# Substitutions in a nanobody against a bacterial PTS EIIB domain

An arginine projects from a helix at the binding site of the target, a bacterial PTS EIIB type-2 domain-containing protein, placing a positive charge among mostly hydrophobic and small polar residues.

Target sequence: MNKKHVLIACGTGVATSTVVCMRVKEELEKNNIPATVEQCKVAELPSKIANADLVVTTTSYESNDIPVIRALSFLTGVGIEADVQKIVEILQ

The binder is a nanobody of 119 residues with this starting sequence: EVQLVESGGGVVQPGGSLRLSCAASGFTSDNYLDSWVRQAPGKGPEWVSSIYSLTGPILYADSVKGRFTISRDNSKNTLYLQMNSLRPEDTALYYCAKEAEYDSGEIYSSQGTLVTVSS

Modelled complex:
Amino acid sequence: MNKKHVLIACGTGVATSTVVCMRVKEELEKNNIPATVEQCKVAELPSKIANADLVVTTTSYESNDIPVIRALSFLTGVGIEADVQKIVEILQ
Amino acid sequence: EVQLVESGGGVVQPGGSLRLSCAASGFTSDNYLDSWVRQAPGKGPEWVSSIYSLTGPILYADSVKGRFTISRDNSKNTLYLQMNSLRPEDTALYYCAKEAEYDSGEIYSSQGTLVTVSS
């Protein structure tokens, strides 16, 4: 199975986490990248990243073990193309 | 000092319309995701619609697309939700929220206004 696993690490906001998750799923579908998208808390990341290919976050989380993309563009609409390009390059 | 005050709720027949307003005061920045969230009796919160700041994208839940329109009047610092073609399943407490985009994420929400859609 070539399915990729993306973790969405959100703060506590209901709307923010939903918006980022929706936009990431949408862009993965547009680019024909088979992936699961799982929302989690930042505190859960150390235990979950071993089985994941990418973290997309709205926080300042950083890791040397997995690619991390800060997804402010999915909220603002500014620079979304560059972030999508990075996601595609990481997941292919 | 920061306040979100919503208004416009009430009782309406199926197929009717309501316009919700959410006036914001005390905010010094526009770097928030502005949202409408609803909570039906006995259920968890359900995201309805969002707009980011002054210029960002507008998003809707699938259940309201084509019927609801979010907008913002920047001169009045007021968020609106125009609800058309209302259905009984739209019955809920509606509140507005402002959520900051950073780790220290400030979350502000109004107390809510009840919308009842009944025949």

In the starting design, binder Leu33 and Trp47 lie against the target helix around Ala15 and Val19, while binder Glu99 hydrogen-bonds to the backbone of target Ala15 and Thr16. In the second complementarity-determining region (CDR2), Tyr52, Pro57 and Leu59 cover the arginine, Arg23, and the target stretch from Leu75 to Gly77. CDR3 extends to target Thr12, Ser60 and Leu72.

All structures and effects come from computational prediction, and none is confirmed by experiment. Each trial is compared with the template, meaning the best design up to that point. Numbering is sequential along each chain and follows no antibody scheme.

Trial 1. S35D comes out behind in the prediction. Binder Ser35, at the end of CDR1, only grazes target Ala15, and with aspartate there the nanobody has no reliable placement. A likely cause is the cost of burying a charge beside a nonpolar surface. The starting design remains the template.

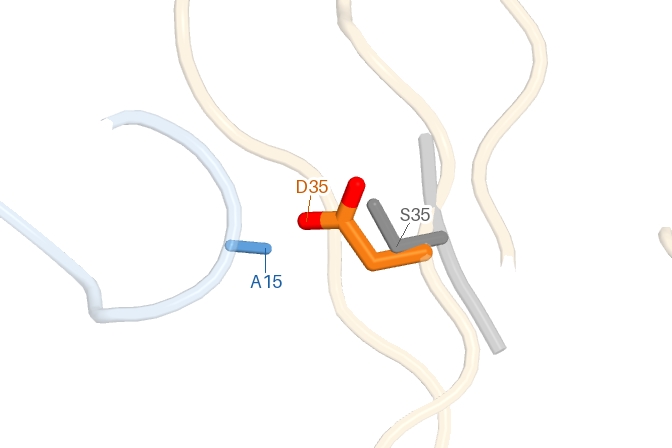
S35D beside target Ala15, with the old side chain gray, the new one orange and the target blue. Here and below, any dashes link polar atoms that lie close in one sampled model; a bond that most other predictions lack is treated as absent in the text.

Trial 2. G56L+E101L is predicted to strengthen binding, and the variant becomes the template. In CDR2, Gly56 hardly reaches target Thr76, whereas Leu56 rests against target Arg23 and Gly77. In CDR3, Glu101 lies on target Leu72, and its replacement meets target Leu75, a natural partner for leucine. Binder Pro57 also trades its contact with target Thr76 for a backbone hydrogen bond to Arg23, and binder Leu59 leaves target Val19. Added nonpolar contact may explain the gain, but neither substitution can be credited alone.

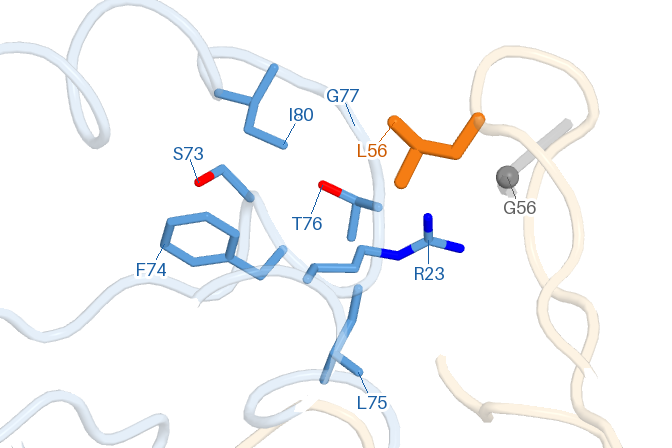
G56L near target Arg23, Thr76 and Gly77, with the old binder laid onto the new pose.

Trial 3. S50M+Y52T falls far behind in the prediction and is dropped. In the template's CDR2, Ser50 sits at the edge of contact with target Ala15 and Val19, and Tyr52 leans on target Thr76. The variant yields no dependable complex. Methionine may crowd the helix, or threonine may leave a gap where the ring was.

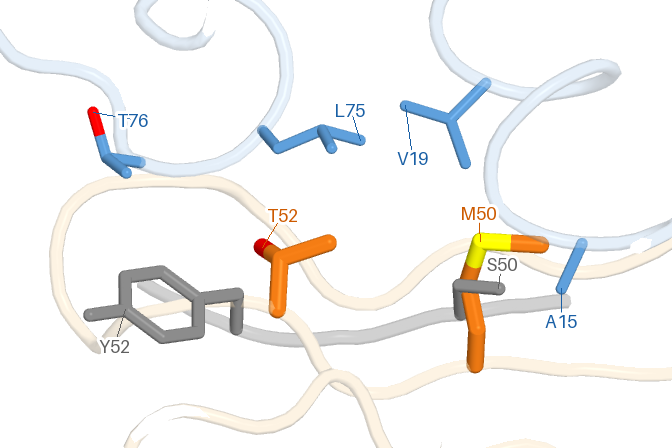
S50M+Y52T with target Ala15, Val19, Leu75 and Thr76.

Trial 4. E99V is predicted to weaken binding greatly, so the template stands. Glu99, at the base of CDR3, fits against target Gly13 and Ala15 and hydrogen-bonds to the backbone of Ala15 and Thr16. These last residues lie in the first turn of a helix, where free amide groups suit a carboxylate. Valine cannot accept such bonds, which probably explains why the variant finds no convincing position.

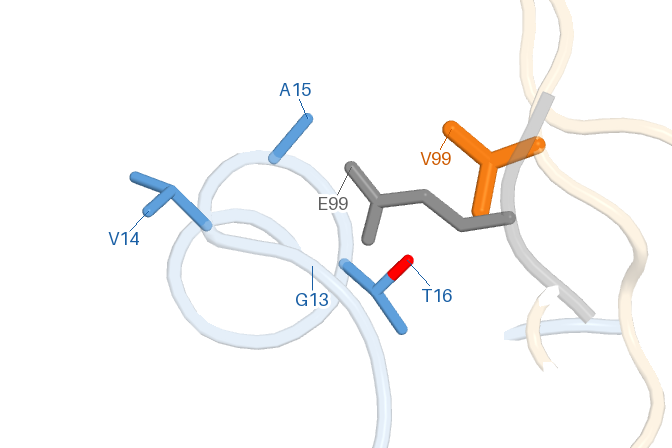
E99V beside target Gly13, Val14, Ala15 and Thr16.

Trial 5. With L59Q, the design comes out behind in the prediction. Leu59, at the end of CDR2, contacts target Met22 and Arg23. Glutamine stays against Arg23 and adds a hydrogen bond to it, but loses Met22. The new bond apparently does not repay the lost hydrophobic contact, and leucine is retained.

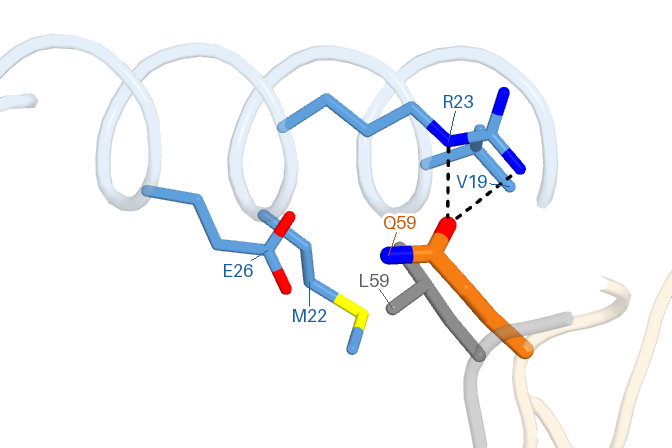
L59Q with target Val19, Met22, Arg23 and Glu26.

Trial 6. P57Y comes out ahead in the prediction and is carried forward. Binder Pro57 offers a backbone hydrogen bond to target Arg23, while tyrosine instead spreads over target Thr76, Gly77 and Ile80. Nearby, binder Leu56 loses its contacts, and binder Leu59 moves from target Met22 to Val19. A broad ring plausibly suits the backbone surface left open around a glycine.

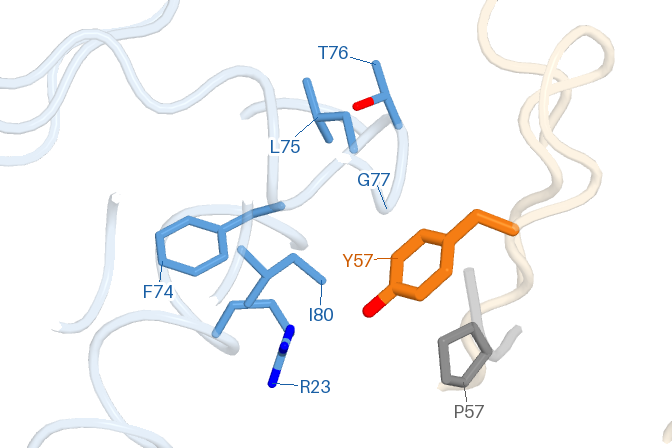
P57Y near target Arg23, Thr76, Gly77 and Ile80, with the old binder laid onto the new pose.

Trial 7. Y57V is predicted to weaken binding. The shorter side chain in CDR2 keeps target Thr76 but no longer reaches Gly77 or Ile80. This suggests that hydrophobic character is insufficient without the ring's reach, and the template keeps Tyr57.

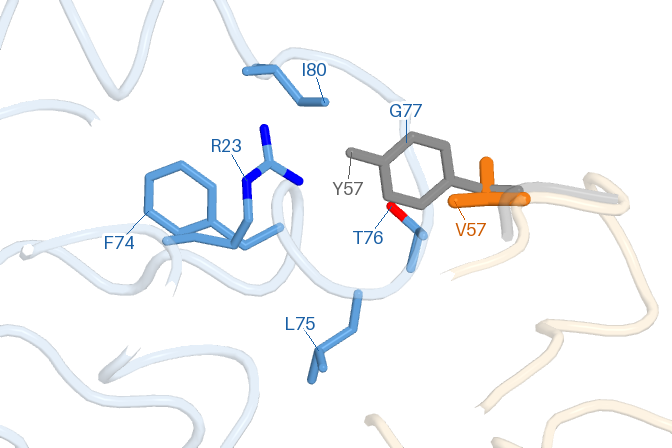
Y57V with target residues including Thr76, Gly77 and Ile80.

Trial 8. Y102D is predicted to strengthen binding and enters the template. In CDR3, Tyr102 rests on target Leu72, whereas aspartate only brushes target Arg70. Binder Leu33 also gains contact with target Leu75. Attraction to the arginine may contribute, but the contacts do not clearly explain the improvement.

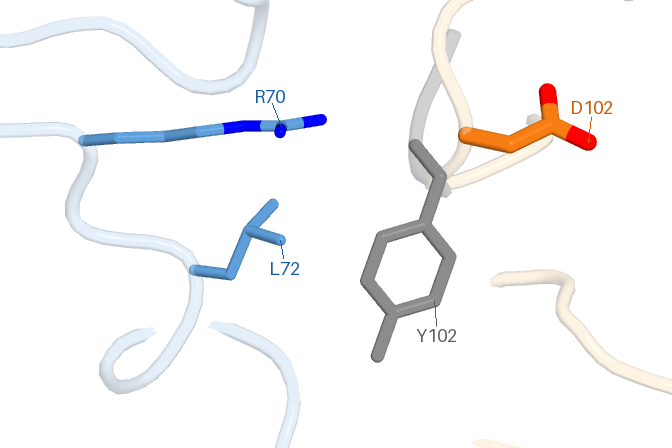
Y102D beside target Arg70 and Leu72.

Trial 9. Y57R+I107V lands far behind in the prediction and is set aside. Binder Tyr57 covers target Leu75, Thr76 and Gly77 in this template, while arginine puts a positive charge close to target Arg23. In CDR3, valine loosens the contact that Ile107 makes with target Thr12 and Gly13. Binder Tyr52 gains a hydrogen bond to the target backbone, but binder Thr55 loses its own, and Leu33 and Trp47 lose some packing. Charge repulsion is a plausible cause, although this trial cannot separate the substitutions.

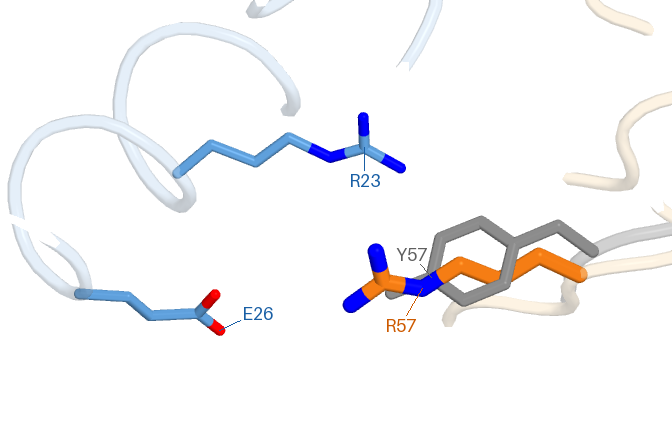
Y57R near target Arg23 and Glu26, with the old binder laid onto the new pose.

Trial 10. L56G leaves predicted binding about the same. Neither leucine nor glycine at this CDR2 position holds a lasting contact with the target, so the side chain appears dispensable once binder Tyr57 is present. The template retains Leu56.

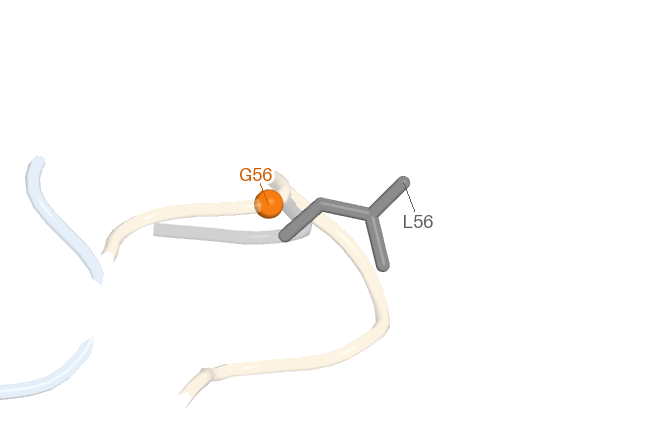
L56G, with no target residue close enough to be drawn.

Trial 11. E99R+D103E is predicted to weaken binding sharply, and neither substitution is kept. In the template's CDR3, Glu99 caps the target helix and bonds to the Thr16 side chain, while Asp103 hydrogen-bonds to target Ser60 and forms a salt bridge with target Arg70. The variant cannot be placed with confidence. Arginine is probably ill suited to the partially positive start of a helix, and glutamate may be too long for the aspartate's bonds.

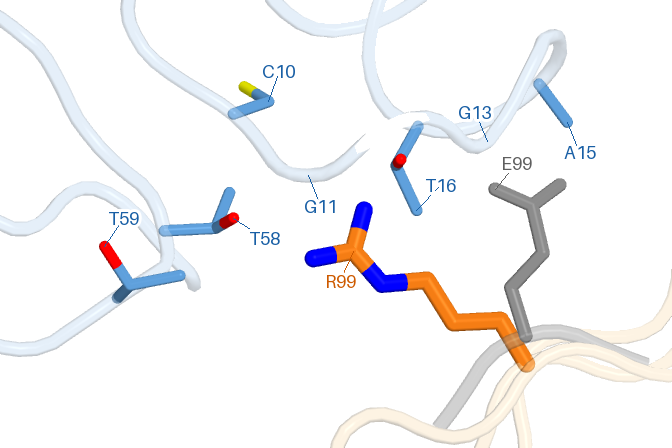
E99R near target Gly13, Ala15, Thr16 and Thr59, with the variant laid onto the earlier design's pose.

Trial 12. I107T comes out roughly level in the prediction, and the template is unchanged. Binder Ile107 lies against the target loop at Thr12 and Gly13, which threonine only skims. Close packing at this CDR3 position therefore seems to contribute little.

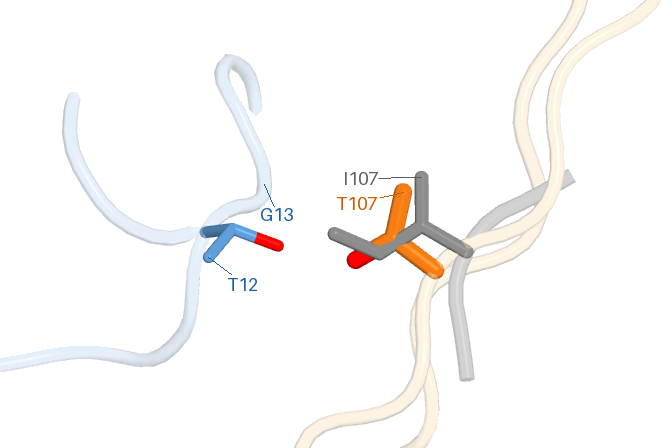
I107T beside target Thr12 and Gly13.

Trial 13. L33F+E99L comes out behind in the prediction and is not adopted. In CDR1, Leu33 touches target Ala15, Thr16 and Leu75, but phenylalanine keeps only Leu75. Binder Leu99 rests on target Thr16 without any of glutamate's hydrogen bonds. Binder Asp103 also loses its bonds to target Ser60, and binder Ile107 leaves target Gly13. Loss of the helix cap probably contributes, though the contacts do not explain why the setback is smaller than with E99V.

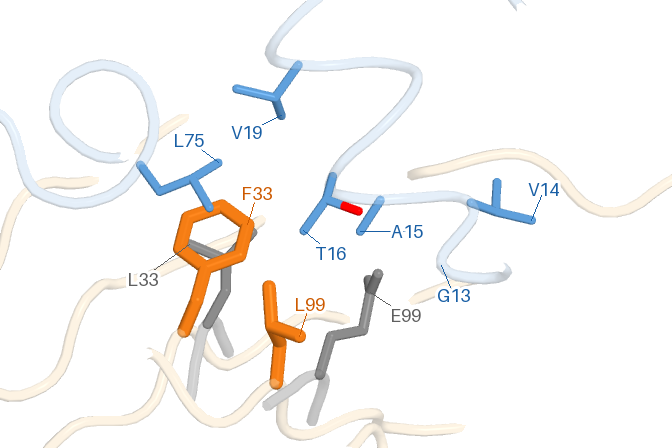
L33F+E99L with target residues including Gly13, Ala15, Thr16 and Leu75.

Trial 14. Y57R on its own is predicted to weaken binding greatly, so Tyr57 stays. The new arginine leaves the target patch from Leu75 to Gly77 and lies against the like-charged target Arg23. Binder Tyr52 gains hydrogen bonds to Arg23 and the Leu75 backbone, but binder Thr55 and Asp103 lose their bonds to the target backbone, and Leu33 loses target Leu75. This substitution is thus enough for a large loss like that of trial 9, probably through both repulsion and lost ring packing.

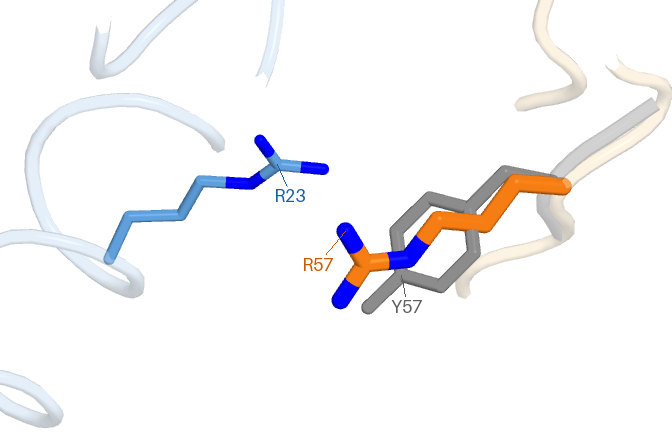
Y57R beside target Arg23, with the old binder laid onto the new pose.

Trial 15. Y52F+Y57H puts the design far behind in the prediction, and the template stands. Binder Tyr52 and Tyr57 together cover target Leu75 to Gly77, and the variant has no reliable binding arrangement even though both positions remain aromatic. The missing hydroxyl at 52, the smaller and more polar ring at 57, or both may be responsible.

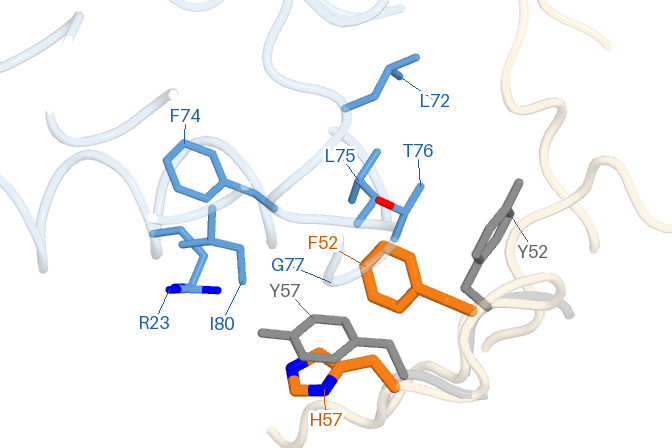
Y52F+Y57H near target Arg23, Leu75, Thr76 and Gly77, with the variant laid onto the earlier design's pose.

Trial 16. E99T+D103T is predicted to weaken binding severely and is discarded. Binder Thr99 only grazes target Thr16 and Leu75, and binder Thr103 holds no stable contact, so the bonds to the helix start, Ser60 and Arg70 all disappear. The nanobody shifts: its Leu33 moves to target Val19, its Val37 meets target Val14, and its Tyr52 bonds to target Arg23. Short, neutral side chains seem unable to hold the position that the acidic pair maintains.

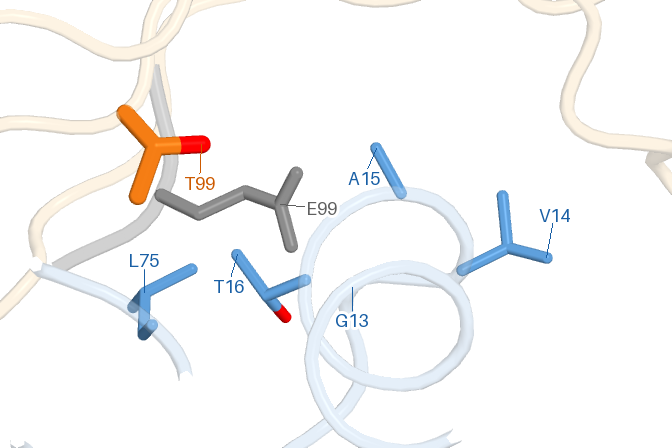
E99T with target Gly13 to Thr16 and Leu75.

The best design is the template from trial 8, which carries G56L+P57Y+E101L+Y102D. It comes out far ahead of the starting design in the prediction, and its interface is modelled with moderate confidence.

Final sequence: EVQLVESGGGVVQPGGSLRLSCAASGFTSDNYLDSWVRQAPGKGPEWVSSIYSLTLYILYADSVKGRFTISRDNSKNTLYLQMNSLRPEDTALYYCAKEALDDSGEIYSSQGTLVTVSS

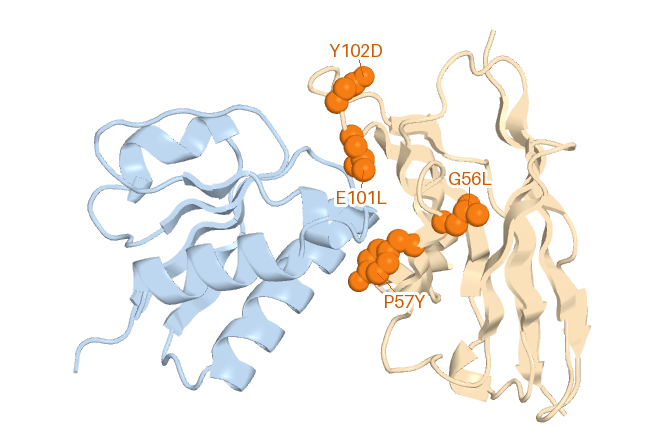
The final complex, with the target pale blue, the binder pale orange and the side chains that differ from the start as orange spheres.

Against this target, the predictions favor an acidic CDR3 paired with an aromatic CDR2. Glutamate at binder position 99 caps the target helix at Ala15 and Thr16, and every variant that replaces it falls behind. Aspartate at 103 engages target Ser60 and Arg70, although it is never changed alone, and aspartate is preferred to tyrosine at 102. Tyrosine is the best residue tried at 57 for covering target Leu75 to Gly77, alongside binder Tyr52. Hydrophobic binder residues complete the interface, with Leu33, Trp47 and Leu59 on the capped helix and Leu101 on target Leu75, while position 56 tolerates glycine and 107 tolerates threonine. The predictions disfavor a positive charge at 57 beside target Arg23, a smaller side chain in place of that tyrosine, aspartate at 35, glutamine at 59 and loss of the carboxylate at 99.